# Designing a minibinder against an ESX-1 secretion-associated protein

The starting design is a 64-residue minibinder made of two helices joined by a loop. It lies along a helical, largely hydrophobic face of its target, an ESX-1 secretion-associated protein from Gordonia.

Target sequence: MTAGGRRNRIAADVGTAADLSARLANAESRLGTVHSELVELLVDIDTAVGVGEGATAFRRGFGSASAESSELLRTAVSRLAEHRRALTSGVESLASADADAATAFESGEPR

Starting design: NKKEKKKRLFARLKRLFAEAAMVLMEIEELEEEAGLSGPPTKKQRPGILSFLDRFEELAEELEE

Modelled complex:
């Protein structure tokens, strides 16, 4: 599997990056679904808590926690999308740059 | 009724956060494989677990 080393390494790097990109996209989709369900659930919980002094105290802590958790998940999905796009761009760059010679040259010679 | 509904909603919240933590763990592993591991991603899973603990404390206080 190492015959023609540079070509095999380039193909393996592209295949590995494409696999990671696809797995990140799947994780992105799963996390986005969780975020959407969380936003809905937090509203339902707020409604179910009702009114009164106990509910007021709960909302004081719950409001902060719910906003922070929703923002954390939203940010995670956004950053994951950025990483997926970076991997996709990297894969396309390697594939299109006539990468056999250029990639081996770049990895052997700093710029 | 109302009390049971609240308990059911909180149980669902726990399951959602557990799933979020699992997905974030998978993402951390994938990012390490890709050499993309930055600080923000590694901090998100502990943050989610911390929020789950906060919600549980709030729920217990509400039922008292």
């Amino acid at each position: 599997m190492t015959a023609g080393g540079r070509r095999n390494r380039i193909a393996a790097d592209v295949g590995t990056a494409a696999d990671l990109s696809a797995r990140l996209a799947n994780a992105e989709s799963r996390l986005g679904t969780v975020h959407s369900e969380l936003v809905e659930l937090l509203v339902d919980i707020d409604t179910a808590v009702g009114v009164g002094e106990g509910a007021t105290a709960f909302r004081r802590g719950f409001g902060s926690a719910s906003a922070e958790s929703s923002e954390l998940l939203r940010t995670a999905v956004s950053r994951l999308a950025e990483h997926r796009r970076a991997l996709t761009s990297g894969v396309e760059s390697l594939a299109s740059a006539d990468a056999d010679a250029a990639t081996a040259f770049e990895s052997g010679e700093p710029r | 009724n109302k009390k049971e509904k609240k308990k059911r909603l909180f149980a669902r919240l726990k399951r959602l956060f557990a799933e979020a933590a699992m997905v974030l763990m998978e993402i951390e592993e994938l990012e390490e494989e890709a050499g993309l591991s930055g600080p923000p991603t590694k901090k998100q899973r502990p943050g989610i677990l911390s929020f789950l603990d906060r919600f549980e404390e709030l729920a217990e206080e509400l039922e008292e």

Binder helix 1 runs along the target from A48 to L20, the loop passes H83 and L87, and helix 2 returns by way of L72, F62 and F58. All structures and binding effects here are computed, not measured. Each step mutates the reference, meaning the best design so far, and is compared with it.

## The loop and the hydrophobic face

Step 1. The binder's loop residue P40 rests against target R79. What does P40E do?

Result: The mutation is predicted to improve binding, and this design becomes the reference. E40 touches the same arginine without forming a salt bridge, so the contacts alone do not explain the gain. A negative charge near R79 may help, as may a more flexible loop.

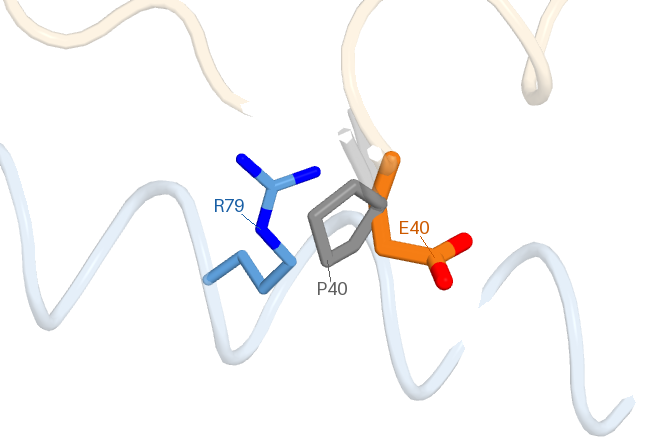
P40E beside target R79, with the old side chain in gray, the new one in orange and target residues in blue. These views use one predicted model apiece and draw its polar contacts as dashes; the text counts only contacts that most of the models share.

Step 2. In binder helix 2, L58 lies against target F58, G61 and F62. How does its isomer fare in L58I?

Result: It underperforms in silico and is dropped. I58 keeps F58 and G61 but loses F62. Isoleucine branches closer to the backbone than leucine, which probably fits this aromatic patch less well.

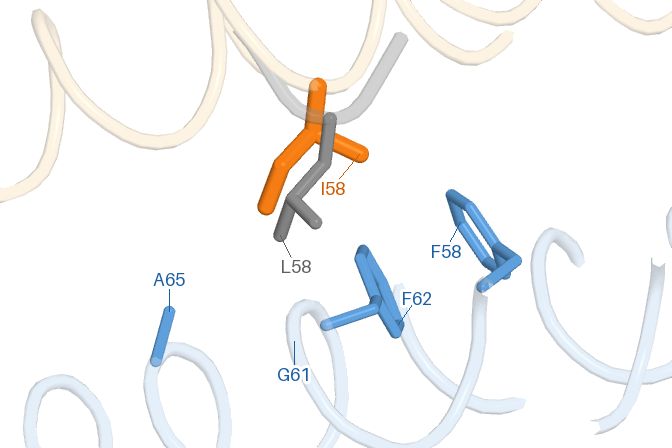
L58I with target F58, G61, F62 and A65.

Step 3. F17, in binder helix 1, contacts target L38 and S69. What comes of adding a hydroxyl with F17Y?

Result: The prediction is about level, so the reference stays. Y17 keeps both contacts and hydrogen-bonds to S69, while nearby packing shifts. The bond may only repay the cost of taking the hydroxyl out of water.

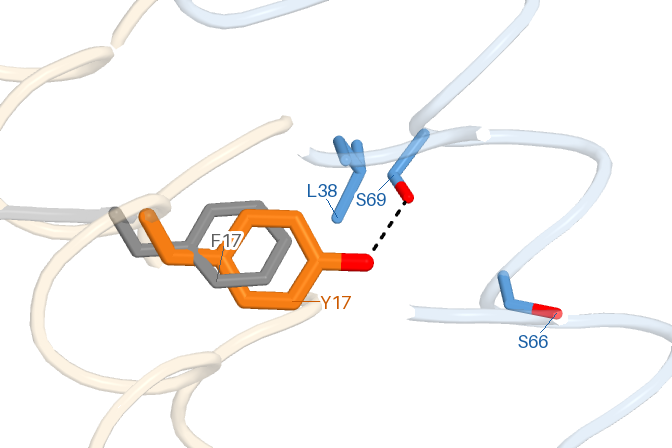
F17Y with target L38, S66 and S69.

## The edges of helix 1

Step 4. Binder L9 touches target L41, D44 and I45. How does a positive charge, L9K, fare here?

Result: Computed binding hardly changes, and the mutation is not kept. K9 touches target I45 and A48, and binder R12 gains a salt bridge to target E37. Lysine's long hydrocarbon stem can probably stand in for leucine at this edge.

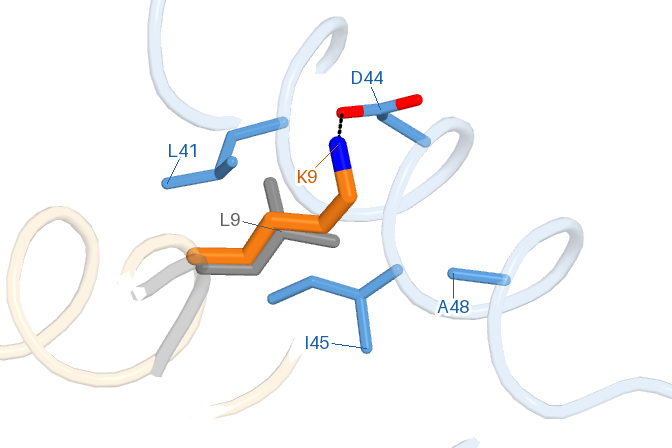
L9K with target L41, D44, I45 and A48.

Step 5. Binder E26 forms a salt bridge with target R30. What happens when E26K reverses the charge?

Result: The two designs come out about even in the prediction, and E26 stays. K26 puts a positive charge near R30 at no evident cost, suggesting that the bridge contributes little, as is common for pairs exposed to water.

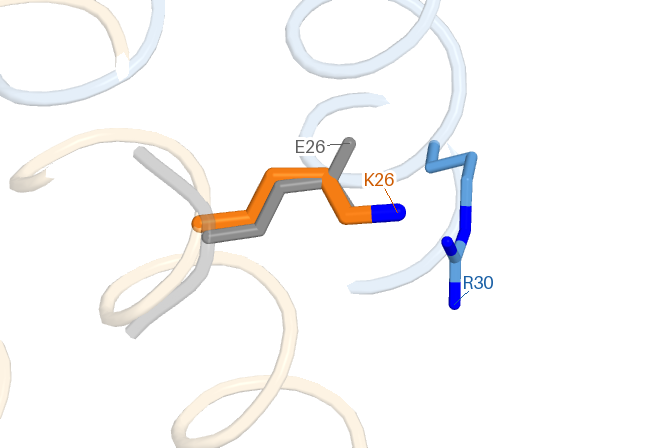
E26K beside target R30.

## Contacts along both helices

Step 6. Binder L9 sits by target L41, D44 and I45, and binder L58 by target F58, G61 and F62. What does L9K + L58I give?

Result: The pair is computed to be unfavorable and is discarded. K9 now forms a salt bridge with D44, but I58 again loses F62. Given how each mutation behaves alone, L58I is the likely cause.

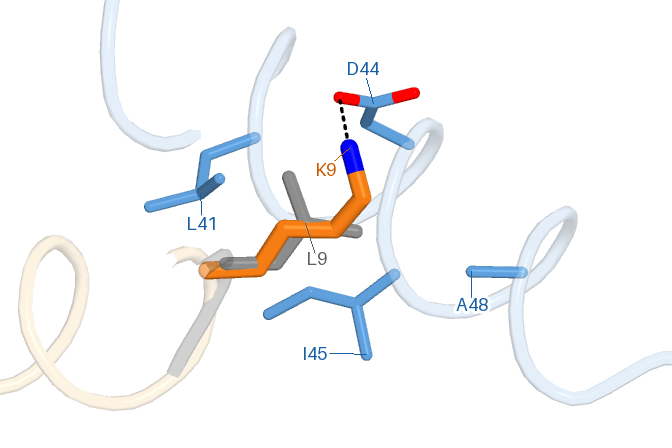
L9K with target L41, D44, I45 and A48.

Step 7. In the reference, binder E31 forms a salt bridge with target R79 and a hydrogen bond with H83, while binder L58 covers the aromatic patch. What about E31M + L58I?

Result: This design comes out far behind in the prediction and is dropped. M31 touches target L24 and H83 but makes neither polar bond, and I58 holds F62 but loses G61. The setback exceeds that of L58I alone, which suggests that E31 matters, although E31M is not tested by itself.

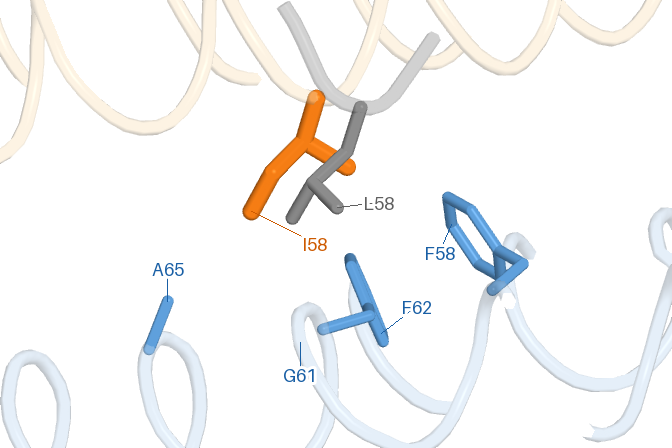
L58I with target F58, G61, F62 and A65.

Step 8. Binder K6 touches target A48, and binder V23 meets target R30 and L31. How do the isoleucines of K6I + V23I compare?

Result: The pair is computed to be roughly neutral, leaving the reference unchanged. I6 additionally reaches target V49, while I23 has the same partners as valine. Perhaps neither buries enough new surface to matter.

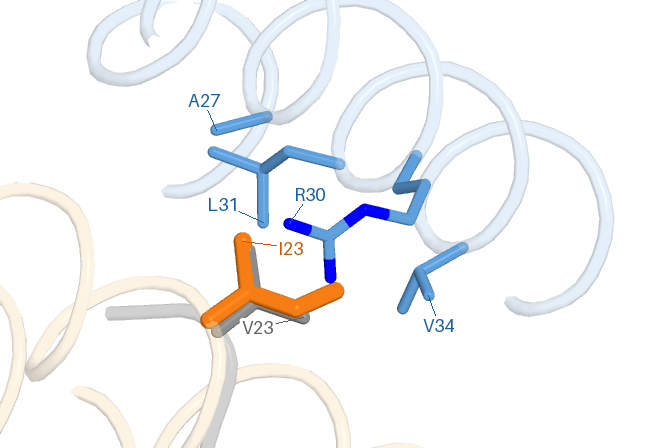
V23I with target A27, R30, L31 and V34.

Step 9. Binder L16 nestles among target V34, E37, L38 and L41, and binder F55 contacts target L42, F62 and A65. What follows from L16W + F55V?

Result: The pair is predicted to impair binding severely and is not kept. W16 loses L41, V55 only grazes F62, and binder F51 loses target E68 and L72. Tryptophan may be too bulky, valine too small, or both; the effects cannot be separated.

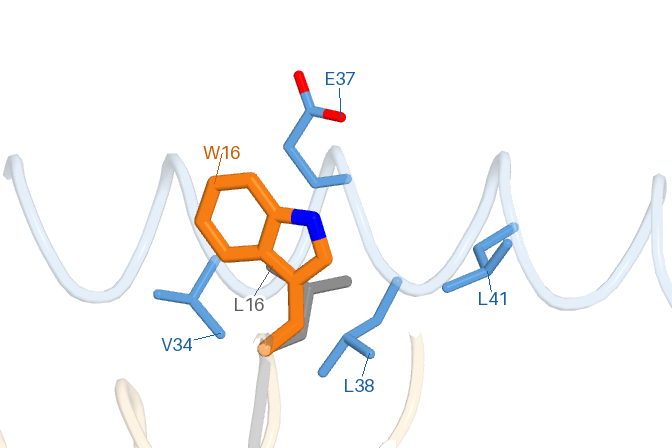
L16W with target V34, E37, L38 and L41.

Step 10. Near the binder's N-terminus, K6 touches target A48 and F10 lies against target I45 and F58. What does K6L + F10E do?

Result: It underperforms by a wide margin in silico and is discarded. L6 merely brushes A48 and V49, E10 finds no lasting partner, and new polar contacts elsewhere do not compensate. Replacing an aromatic ring with a charge beside hydrophobic residues is a plausible cause, though neither mutation is isolated.

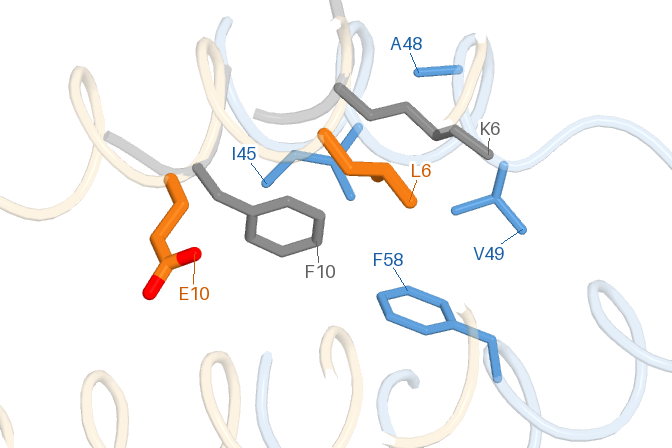
K6L + F10E with target I45, A48, V49 and F58.

Step 11. Binder F17 contacts target L38 and S69, and binder I27 contacts target A27 and L80. How do the smaller side chains of F17L + I27V fare?

Result: The design comes out ahead in the prediction and becomes the reference. L17 only skims L38, and V27 keeps just L80. Elsewhere, binder F10 gains target V49, and binder L13 and F51 gain target F62, although F51 gives up E68 and L72. Less bulk may let the helices settle better, but neither mutation can be credited alone.

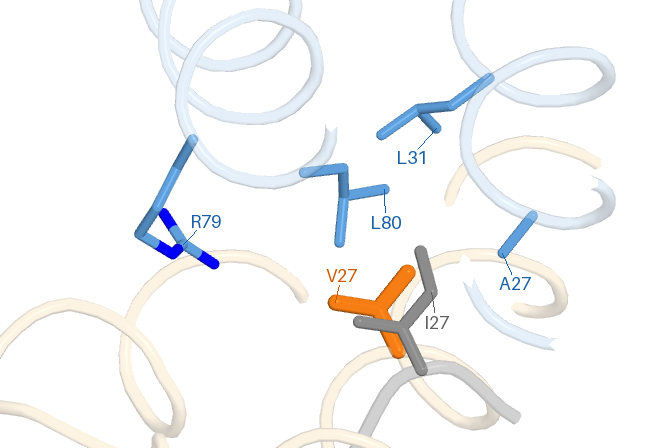
I27V with target A27, L31, R79 and L80.

## The rim and the aromatic patch

Step 12. Binder L9 still touches target L41, D44 and I45. What does L9K do in this new background?

Result: Predicted binding is essentially unchanged, and L9 stays. K9 touches target D44 and A48, and binder R12 again pairs with target E37. The position seems to tolerate either side chain.

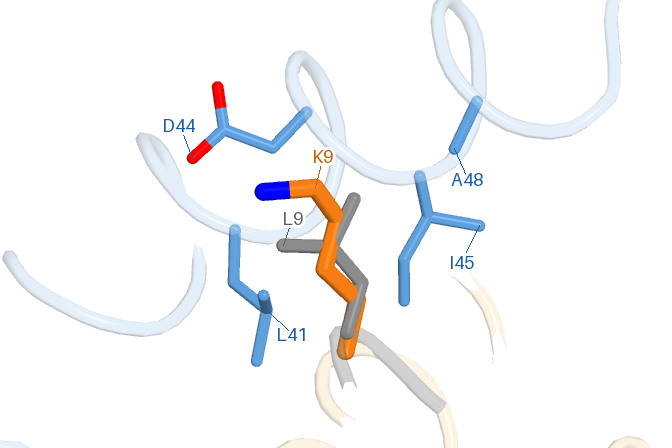
L9K with target L41, D44, I45 and A48.

Step 13. In binder helix 2, Q44 touches target L72 and A76 and hydrogen-bonds to R79. What is the effect of a ring, Q44Y?

Result: It performs about as well as the reference in silico and is not adopted. Y44 spreads over target L72, T75, A76 and R79 but loses the hydrogen bond, probably an even trade.

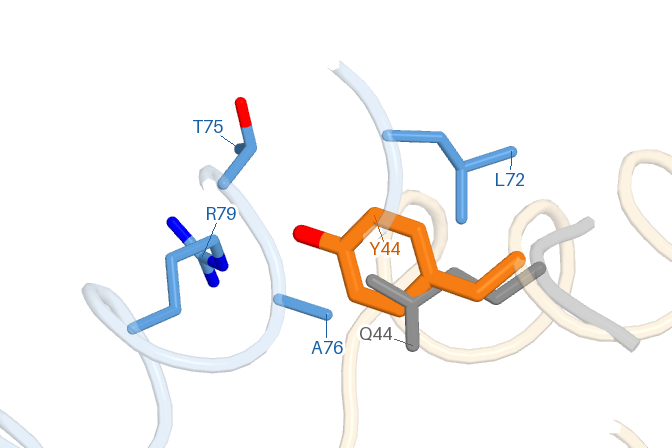
Q44Y with target L72, T75, A76 and R79.

Step 14. Binder V23 meets target R30 and L31, while binder Q44 meets target L72, A76 and R79. What about V23I + Q44Y?

Result: The prediction shows a near tie, so the reference stands. I23 also reaches target A27, and Y44 sits as in the previous step. Added surface at these positions appears to buy little.

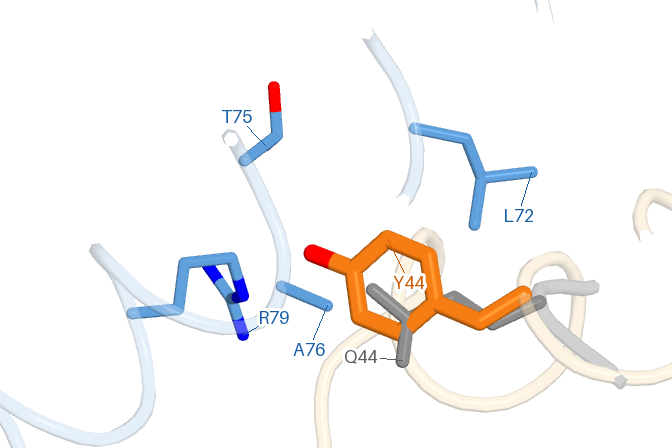
Q44Y with target L72, T75, A76 and R79.

Step 15. Binder L58 still lies against target F58, G61 and F62. How does L58I fare in the current reference?

Result: It is predicted to impair binding and is dropped. I58 loses F62, binder F10 loses target V49, and binder L62 loses target G54. The altered shape seems to loosen the neighboring packing too.

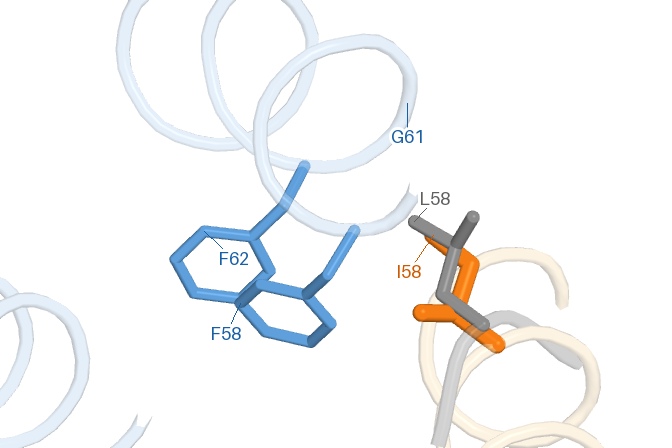
L58I with target F58, G61 and F62.

Step 16. Binder R12 leans on target L41. What happens when R12A shortens it?

Result: The change is computed to be about neutral, and the reference is retained. A12 still touches L41, so the charged end of the arginine probably adds little.

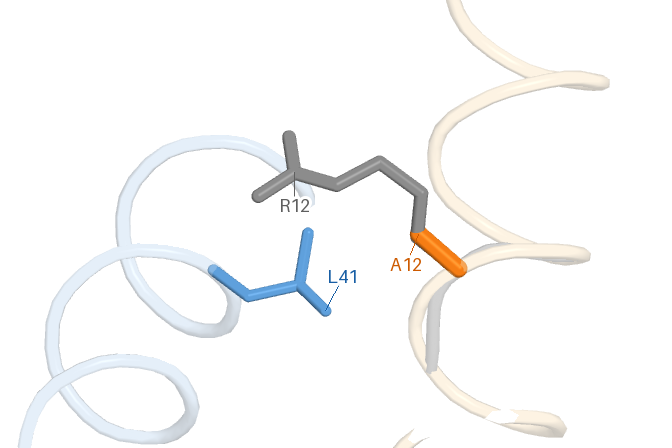
R12A beside target L41.

## The whole interface

The best design is that of step 11, carrying P40E + F17L + I27V. It comes out far ahead of the start in the prediction, and its interface is modelled with confidence.

Final design: NKKEKKKRLFARLKRLLAEAAMVLMEVEELEEEAGLSGPETKKQRPGILSFLDRFEELAEELEE

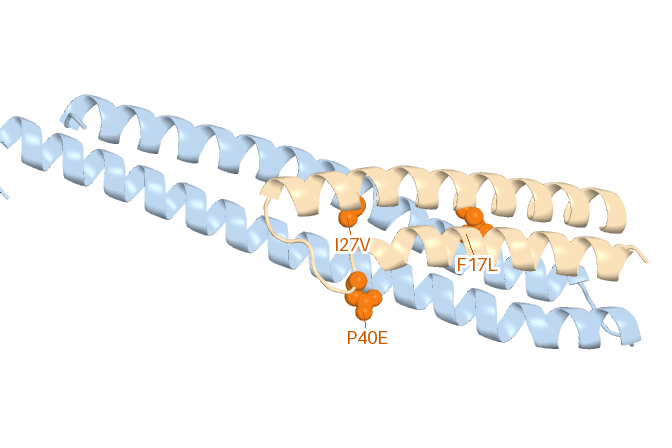
The final complex, with the target in pale blue, the binder in pale orange and the side chains that differ from the start as orange spheres.

The predictions favor a well-fitted hydrophobic surface. Binder F10, L13, F51, F55, L58 and L62 cover the target patch around I45, V49, F58 and F62, while binder L16 meets target V34 and L38. The clearest preference is for leucine over isoleucine at binder position 58. Paired mutations suggest keeping aromatic rings at 10 and 55 and leucine at 16, and they favor the smaller L17 and V27 together.

Near target R79 and H83, the predictions favor glutamate at binder position 40 and probably at 31. Binder positions 9, 12, 23, 26 and 44 accept the alternatives tried, and extra contacts there bring no predicted gain. The likely things to avoid are a charge at position 10, loss of the polar bonds at 31, and large changes of size at 16 and 55.